Interviewer: The target is a hydrogenase expression/formation protein from Hyphomicrobiales, with this sequence: MSTALINALAERHGLAVVNEAMVDSFLDAHEHTLLFFPGDAERLVESSDAAVILGELMKVFGDRIAPALVDKASERLLQRRYRFTAFPAMVFLRGRGYLGCITRLLDWQDYLGEIEALLGRDVSEPPPFRMPATQHPQGLPNGSRFDASSGDMP
The binder is a nanobody of 119 residues, and this is the first template: QVQLVESGGGLVQPGGSLRLSCAASGFTVSDYHMYWVRQAPGKGPEWLSHMSAKSGKTKYTDSVKGRFTISRDNAKNTLYLQMNSLKPDDTAVYYCVARSRGGLARTYWGQGTQVTVSS

The two are predicted to dock like this:
């Protein structure tokens, strides 16, 4: 089911798919982008719900925000770039600049409000990624203790 | 039925120019987000330029800014890419891409046209 959903997003619906090597060109080509990270759709019921919600959001925001599905092989690399800790995730960008992310299911009105707020925000660095002491993710800065992200955390 | 047909590719020397065309059918070109995307041998696709639906606002990736120009002719329902100051690194298959405004923003791809830049 979940693998079939991701195939449907890419193949049947023709949603653009990006990987780590090409994502910057996609971002350069758009004023605003939504990168969708479904995660392990076969284990996360939320991934299917988030995909349905993405479809509804694009009816509202599709002229202002270009959506792309992040290729599974690139999810971890781009997760490290944007410093979110939960899947599924929607990362919002202006050009290459970070605006924020949504990592939990919201009520419809809350999605509309959050996305309008994100679109009005100045670009920033992604939030500090709090790492357990036993992990050393390549390419991440040393974490600040107890730092909160600007996006939702599980 | 949405169709996109690219033309205008060919062999050109470095420093030369080419103009690519994309004839669209099954939709009005100004109602869709329109793109040029290229793929060089052994590389992933590179999204070069975007023309927004309705407004026609344009954006370019850094590698082509100032050299390439996206435009459209609504009367001919055709998208163009003017390519100037061509370099060997511009050698690729060039695709016209259309993105719908509804649903999951489905993309439609043309067959591609080959551009070869060599001395």
């Amino acid at each position: 089911m979940s693998t079939a959903l991701i195939n449907a997003l890419a193949e049947r619906h023709g949603l653009a798919v990006v990987n780590e090597a090409m994502v910057d060109s996609f971002l350069d080509a758009h004023e605003h982008t939504l990168l969708f990270f479904p995660g392990d759709a076969e284990r996360l019921v939320e991934s299917s719900d988030a995909a349905v919600i993405l479809g509804e959001l694009m009816k509202v925001f599709g002229d202002r925000i270009a959506p792309a599905l992040v290729d599974k092989a690139s999810e971890r690399l781009l997760q490290r770039r944007y410093r979110f800790t939960a899947f599924p995730a929607m990362v919002f960008l202006r050009g290459r600049g970070y605006l924020g992310c949504i990592t939990r299911l919201l009520d419809w009105q809350d999605y509309l409000g959050e996305i309008e707020a994100l679109l009005g925000r100045d670009v920033s660095e992604p939030p500090p990624f709090r790492m357990p002491a036993t992990q050393h993710p390549q390419g991440l800065p040393n974490g600040s203790r107890f730092d909160a992200s600007s996006g939702d955390m599980p | 039925q949405v169709q996109l047909v690219e033309s205008g590719g060919g062999l050109v020397q470095p420093g030369g120019s080419l103009r690519l065309s994309c004839a669209a059918s099954g939709f009005t070109v100004s109602d869709y987000h329109m793109y040029w995307v290229r793929q060089a041998p052994g590389k992933g696709p590179e999204w070069l330029s975007h023309m927004s639906a309705k407004s026609g606002k344009t954006k370019y990736t850094d590698s082509v800014k100032g050299r390439f120009t996206i435009s459209r002719d609504n009367a001919k329902n055709t998208l163009y890419l003017q390519m100037n100051s061509l370099k060997p690194d511009d050698t690729a298959v060039y695709y016209c891409v259309a993105r719908s405004r509804g649903g999951l923003a489905r993309t439609y791809w043309g067959q591609g046209t080959q551009v070869t830049v060599s001395s």
Where on the target does it sit, and how far can we trust the picture?

Designer: Residues are counted straight along each chain, not by an antibody scheme. Structures and binding outcomes alike are computed, not measured, so whether any of these nanobodies really binds is unknown. In the model, the site combines target helices (L9 and H13, S25 to A29, A51 to G62), a short strand at A66 and P67, and loops around G14 to A16, H30, E31 and D63. The binder's CDR3 covers much of it: R99 bonds to the backbone of target G62, R101 forms a salt bridge with target D63, L104 lies against target H13, L54 and G55, and R106 and T107 reach target R12 to G14. CDR1, CDR2 and framework W47 cover the stretch from S25 to E31.

Interviewer: Take the end of CDR3 first. What does R106Q + T107D do?

Designer: This variant is predicted to diminish binding strongly, so the template stands. R106 hydrogen-bonds to the backbone of target R12 and lies on H13, while T107 bonds with G14. With both replaced, the model finds no dependable placement for the binder. Glutamine loses arginine's charge and aspartate adds a negative one, but the pair can't be untangled.

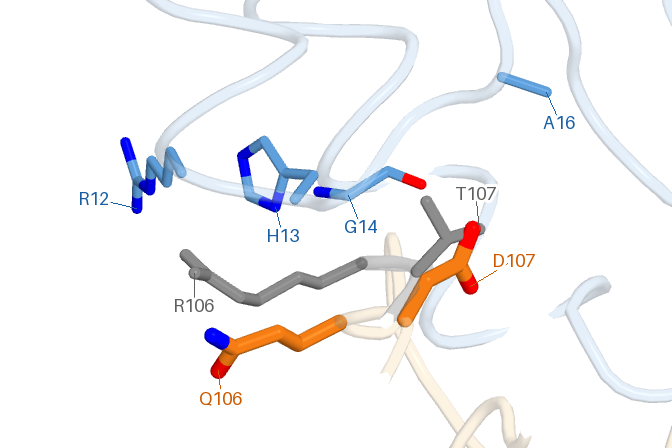
R106Q and T107D in close-up, with the old side chains gray, the new ones orange and the target's R12, H13, G14 and A16 blue. Each close-up shows one of several predicted models, with close polar atoms joined by dashes; the text counts only contacts that most of the models share.

Interviewer: And R101Y, on its own?

Designer: Binding is again predicted to diminish sharply, and the template is kept. R101 pairs with target D63 through a salt bridge and lies against it. The tyrosine variant has no trustworthy pose. Tyrosine is both uncharged and bulky, and either property could be the problem.

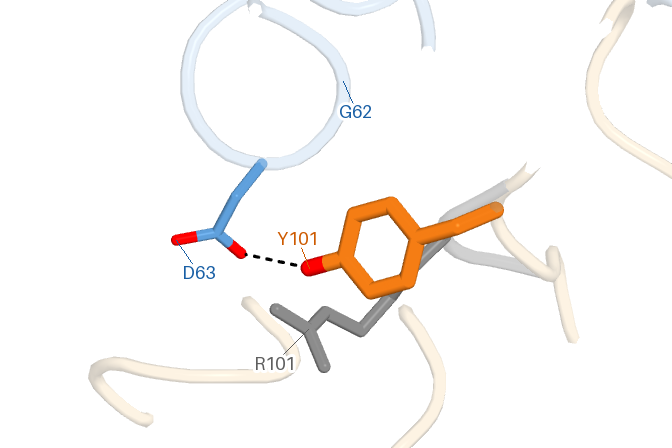
R101Y beside target residues G62 and D63.

Interviewer: Next is G103V + L104V, two neighbours changed together.

Designer: A large predicted loss of binding, so neither replacement is carried forward. G103 only grazes target G55, M58 and K59, whereas L104 rests on H13, L54 and G55. The model can't place the variant reliably. Valine is shorter than leucine and may fill the space at 104 less well, though the G103 change could also contribute.

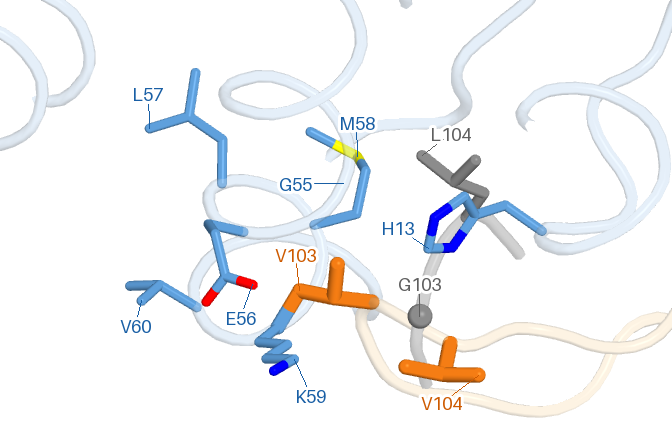
G103V and L104V near target residues H13, G55, M58 and K59.

Interviewer: What about R106P?

Designer: This replacement is predicted to boost binding, and it becomes the new template. Oddly, it gives up contacts: the bond to target R12's backbone and the packing on H13 shrink to a light touch. Elsewhere, the backbones of R101 and G103 now hydrogen-bond with those of target D63 and M58. Perhaps removing a positive charge from beside target R12 helps.

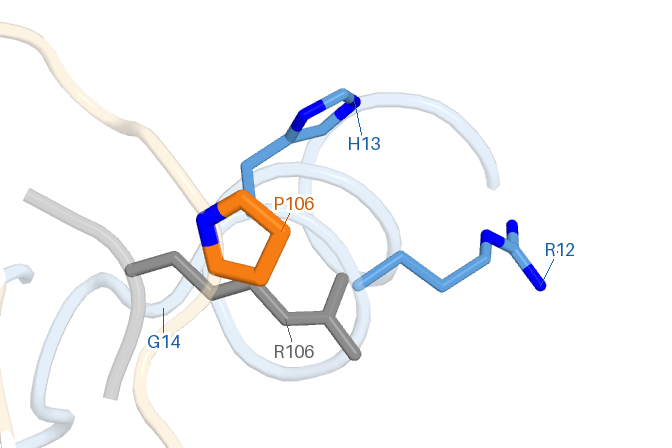
R106P beside target residues R12, H13 and G14.

Interviewer: With P106 in place, how does H33Y + G103R fare?

Designer: Poorly: it is predicted to diminish binding by a wide margin, and the template is unchanged. H33 hydrogen-bonds to target D63, and G103 makes its backbone bond with M58. The variant yields no pose worth trusting. Arginine at 103 would bring positive charge near the target's own K59, a possible reason, but H33Y changes too.

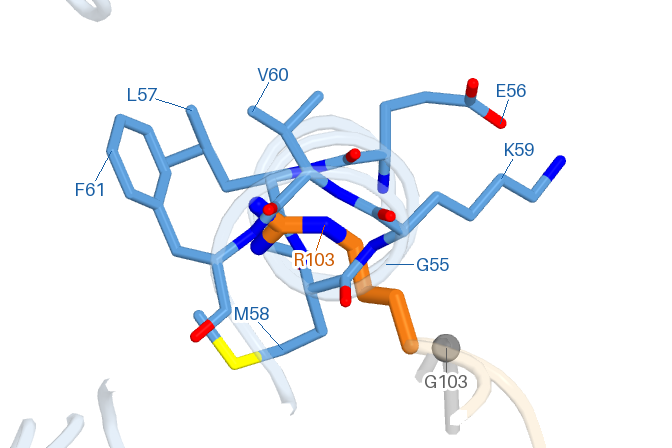
G103R laid onto the earlier design's pose, near target residues G55, M58 and K59.

Interviewer: Then K59N + G102T, where K59 is the binder's, in CDR2?

Designer: The variant is predicted to diminish binding heavily and is dropped. The binder's K59 lies along target A29, H30 and E31; asparagine keeps the first two but not E31. T102 makes only light contact, as G102 does. The bonds from H33 to D63 and from G103 to M58 also vanish. Asparagine is shorter and uncharged, which may explain the lost E31 contact.

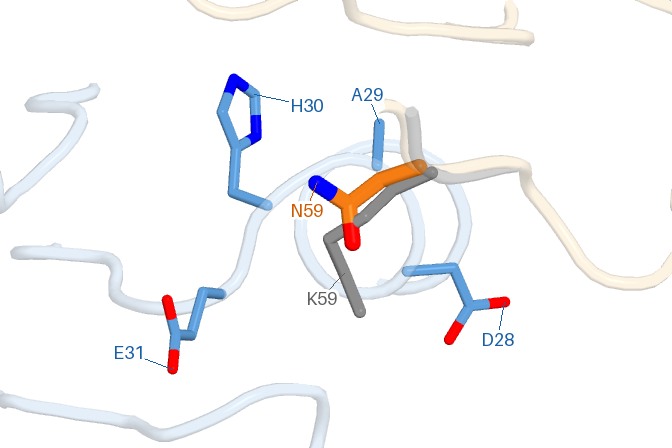
K59N in the binder, beside target residues D28, A29, H30 and E31.

Interviewer: Same position, different residue: K59Y + R101N?

Designer: Binding is predicted to stay about the same, so the template remains. Y59 still covers target A29, H30 and E31. N101 loses the salt bridge with D63 but keeps the backbone bond and the packing there. Tyrosine is long enough to replace lysine's reach, it seems. Losing the charge at 101 needn't be costly, unless Y59 is compensating.

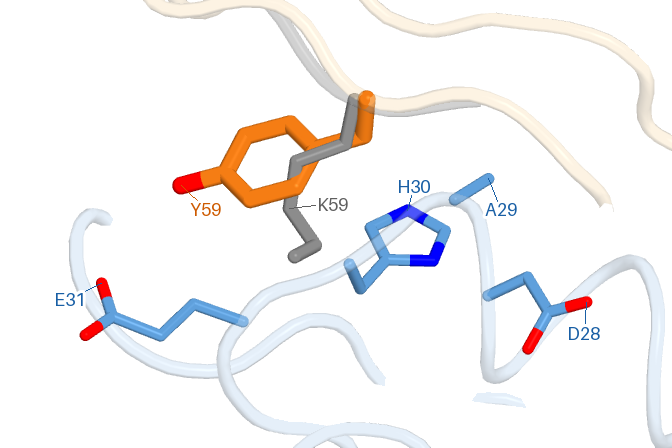
K59Y in the binder, beside target residues D28, A29, H30 and E31.

Interviewer: Back to the end of CDR3, with P106G + T107L.

Designer: Together these are predicted to boost binding, and both enter the template. G106 makes only slight contact with target H13 and G14, much as P106 does with R12 and H13. At 107, the threonine side chain's bond to G14 gives way to a backbone-to-backbone one, and leucine also reaches A16. A larger, greasy side chain plausibly suits that alanine, though the gain belongs to the pair.

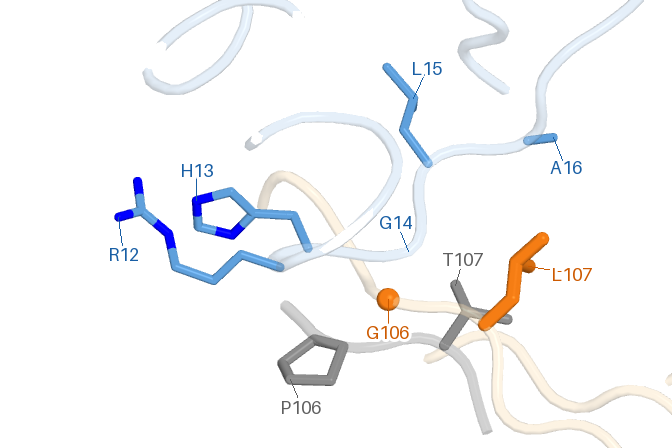
P106G and T107L near target residues H13, G14 and A16.

Interviewer: Does H33Y + L104V do anything for this template?

Designer: It is predicted to diminish binding severely, and the template holds. H33 bonds to target D63, while L104 now touches H13, L15, L54 and G55. The model loses confidence in the whole arrangement. Valine's smaller greasy surface is a likely weakness, but H33Y can't be cleared.

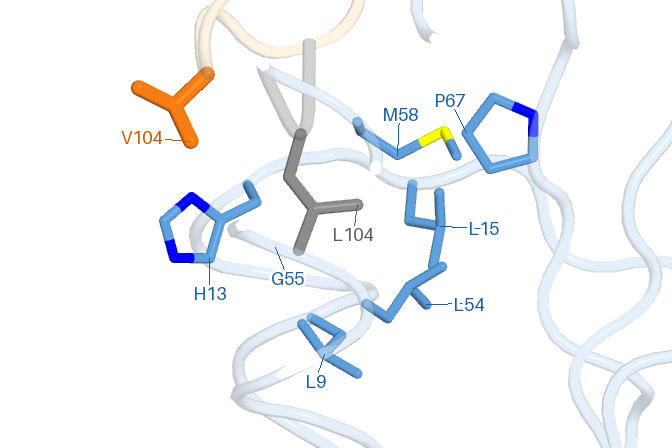
L104V laid onto the earlier design's pose, near target residues H13, L15, L54 and G55.

Interviewer: L104V again, now as L104V + L107P?

Designer: Another large predicted drop in binding, and neither replacement is kept. V104 slips away from target L15, L54 and G55 to brush E11 through G14. P107 still touches G14 but loses both its backbone bond there and the contact with A16. G103's bond with M58 goes too. Proline's restricted backbone may account for the missing bond at 107.

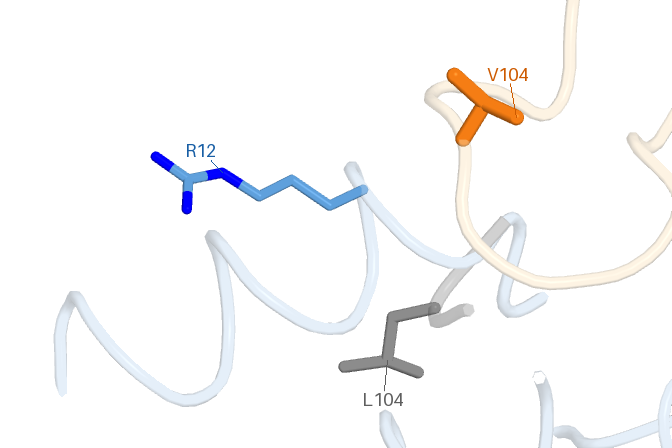
L104V beside target residue R12, with the old binder laid onto the new pose.

Interviewer: And R101D + L104V?

Designer: This variant is predicted to diminish binding greatly, leaving the template as it was. D101 puts a negative charge near target D63, where R101 has a salt bridge. V104 shifts onto L15, M58 and P67, away from H13, L54 and G55. Repulsion between the two aspartates is a natural suspect, with L104V a possible accomplice.

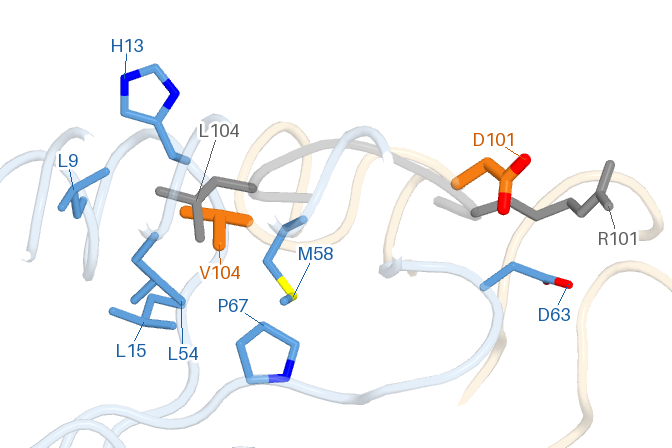
R101D and L104V near target residues D63, L15, M58 and P67.

Interviewer: What happens with G103P + A105S?

Designer: Binding is predicted to diminish, plainly though not drastically, so the template stays. P103 loses the backbone bond with target M58 and only skims M58 and K59. S105 has no lasting contact, where A105 lightly touches H13 and G14. The binder's K59 also lets go of E31. Proline's poor fit for backbone bonding may matter most, but the pair is inseparable.

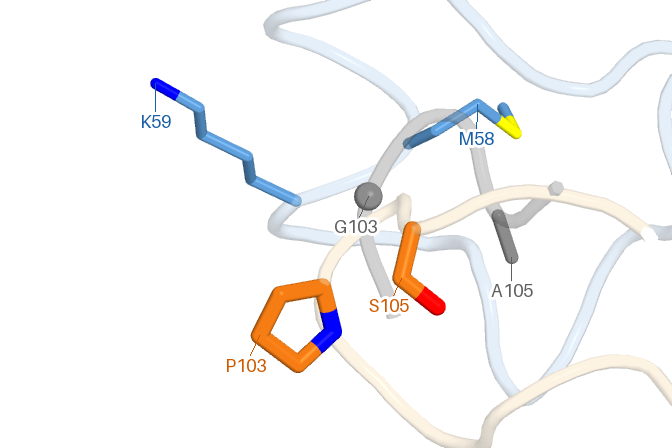
G103P and A105S near target residues M58 and K59.

Interviewer: Then Y35F + L104S, one in CDR1 and one in CDR3?

Designer: The prediction is a steep fall in binding, and the variant is set aside. Y35 bonds to and lies against target H30, and L104 sits among H13, L15, L54 and G55. No reliable pose emerges. Phenylalanine lacks the hydroxyl for Y35's bond, and serine is small and polar where leucine is greasy, so either change could hurt.

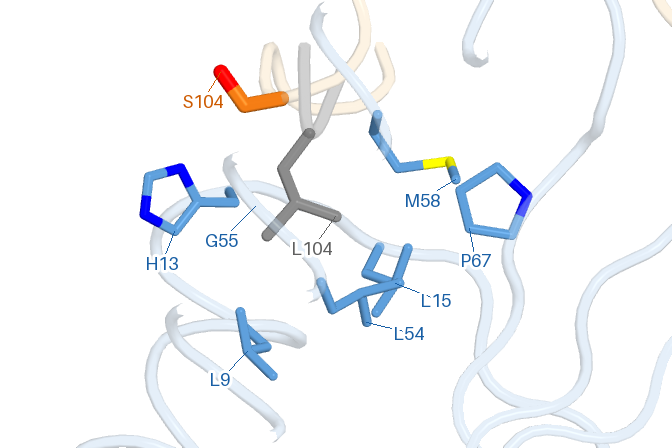
L104S laid onto the earlier design's pose, near target residues H13, L15, L54 and G55.

Interviewer: R101I + G102D?

Designer: It is predicted to diminish binding, by a plain margin, and the template doesn't change. I101 keeps only slight contact with target M58, G62 and D63, losing the salt bridge and the backbone bond. D102 has no stable contact. A greasy isoleucine is a poor partner for a charged aspartate, which may be part of the cost.

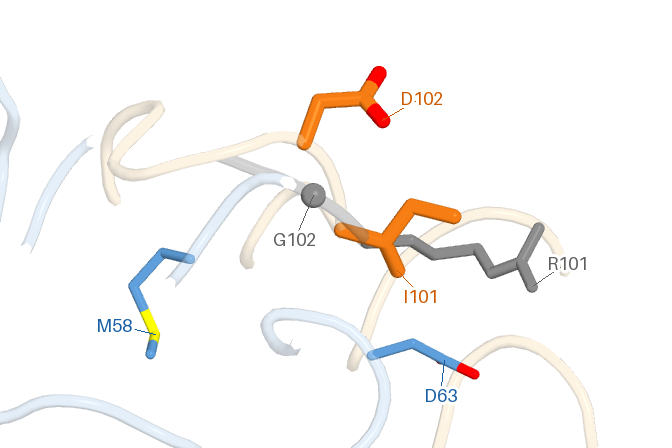
R101I and G102D near target residues M58 and D63.

Interviewer: How about H50G + G103Y, which empties one position and fills another?

Designer: That is predicted to boost binding, and both replacements join the template. H50 gives up its bond to the backbone of target A29 and its packing on A29 and H30. In exchange, Y103 spreads over H13, G55, E56 and K59, although G103's backbone bond with M58 is lost. Tyrosine's broad aromatic surface probably outweighs what leaves with H50, but neither change is tested alone.

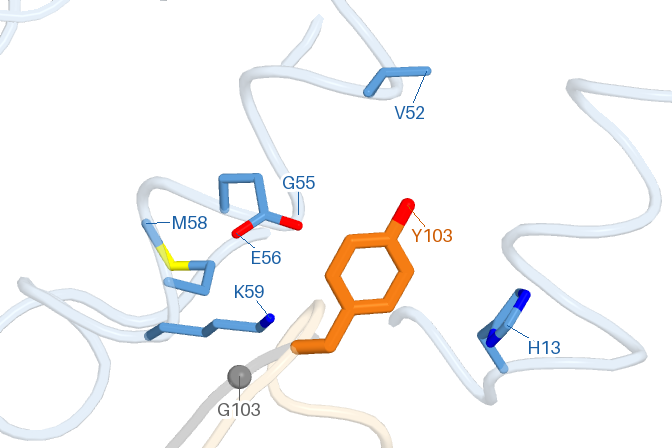
G103Y near target residues H13, G55, E56 and K59.

Interviewer: On that template, L104R + G106V?

Designer: Binding is predicted to diminish dramatically, so the template is retained. L104 now packs on target L9, H13, L15, L54 and G55 and has a backbone bond with G55. R104 holds onto none of it, while V106 changes little from G106. A charged side chain is likely unwelcome in such a greasy spot.

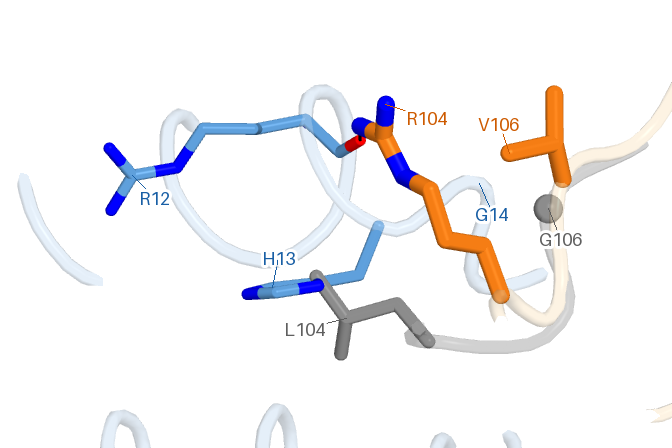
L104R and G106V near target residues R12, H13 and G14, with the old binder laid onto the new pose.

Interviewer: And H33Y + L107Y?

Designer: This one is predicted to diminish binding clearly, and the template stands. Y33 keeps the bond to the backbone of target D63 but not the packing. Y107 stays on A16 and gains a bond to H30, yet loses the backbone bond with G14. L104 also loses L54 and G55. Tyrosine's extra size at 107 may disturb its surroundings.

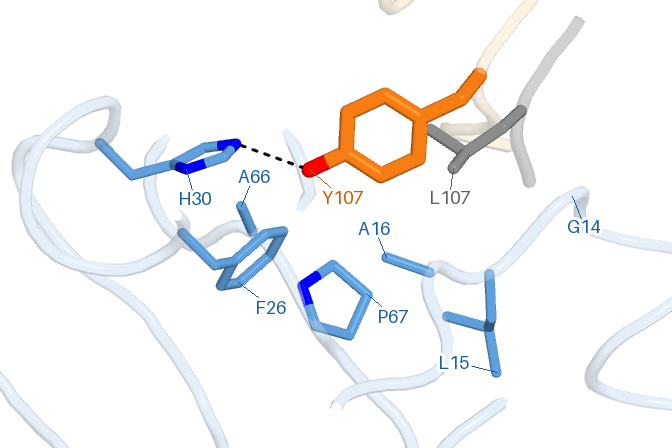
L107Y near target residues G14, A16 and H30.

Interviewer: What about G50L + R99T?

Designer: It is predicted to diminish binding very strongly, and it isn't adopted. G50 barely meets target A29; R99 bonds to the backbone of G62 and lies on A66. The variant has no credible pose. Threonine is much shorter than arginine and may not reach as far, but leucine at 50 could be equally responsible.

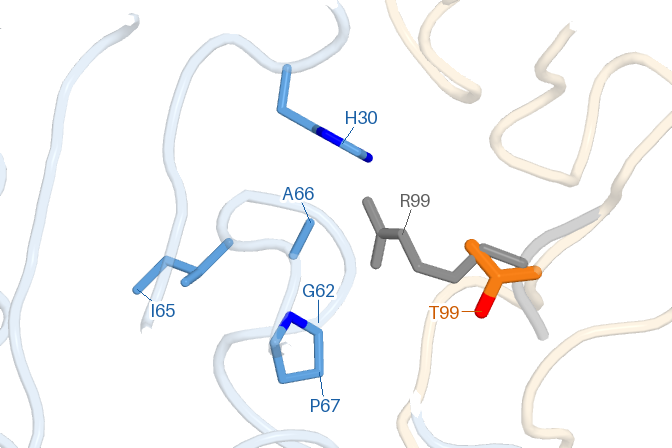
R99T laid onto the earlier design's pose, near target residues G62 and A66.

Interviewer: Which design comes out on top?

Designer: The template carrying H50G, G103Y, R106G and T107L. It is predicted to bind far more strongly than the starting nanobody. Its sequence is: QVQLVESGGGLVQPGGSLRLSCAASGFTVSDYHMYWVRQAPGKGPEWLSGMSAKSGKTKYTDSVKGRFTISRDNAKNTLYLQMNSLKPDDTAVYYCVARSRGYLAGLYWGQGTQVTVSS

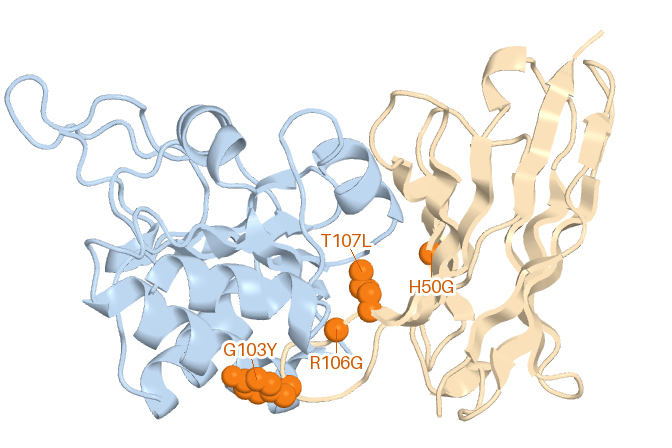
The whole final complex, with the target pale blue, the binder pale orange and the side chains that differ from the start shown as orange spheres.

Interviewer: So what does this target want from a binder?

Designer: The predictions favor a greasy anchor at 104, set among target L9, H13, L15, L54 and G55. Valine, serine and arginine there all accompany large losses, though always with a second change. At 103 they favor a broad aromatic: tyrosine arrives with a gain, while valine, arginine and proline arrive with losses.

At 107, leucine looks best, touching A16 and keeping a backbone bond with G14; aspartate, proline and tyrosine all fare worse in company. At 106, small and uncharged seems enough. Proline helps by itself, and glycine is part of a later gain.

Position 101 faces target D63. Arginine is the safe choice, tyrosine is costly even alone, and aspartate and isoleucine appear in losing pairs. Asparagine is tolerated alongside K59Y. At 59, the side chain should be long enough to reach E31, as lysine and tyrosine are. Keeping R99 over G62 and A66, and Y35 on H30, is prudent, though each is tested only once and in a pair. Glycine is acceptable at 50 when Y103 is present.

What to avoid, then, is negative charge facing D63, polar or shortened side chains at 104, and proline where the CDR3 backbone bonds to the target.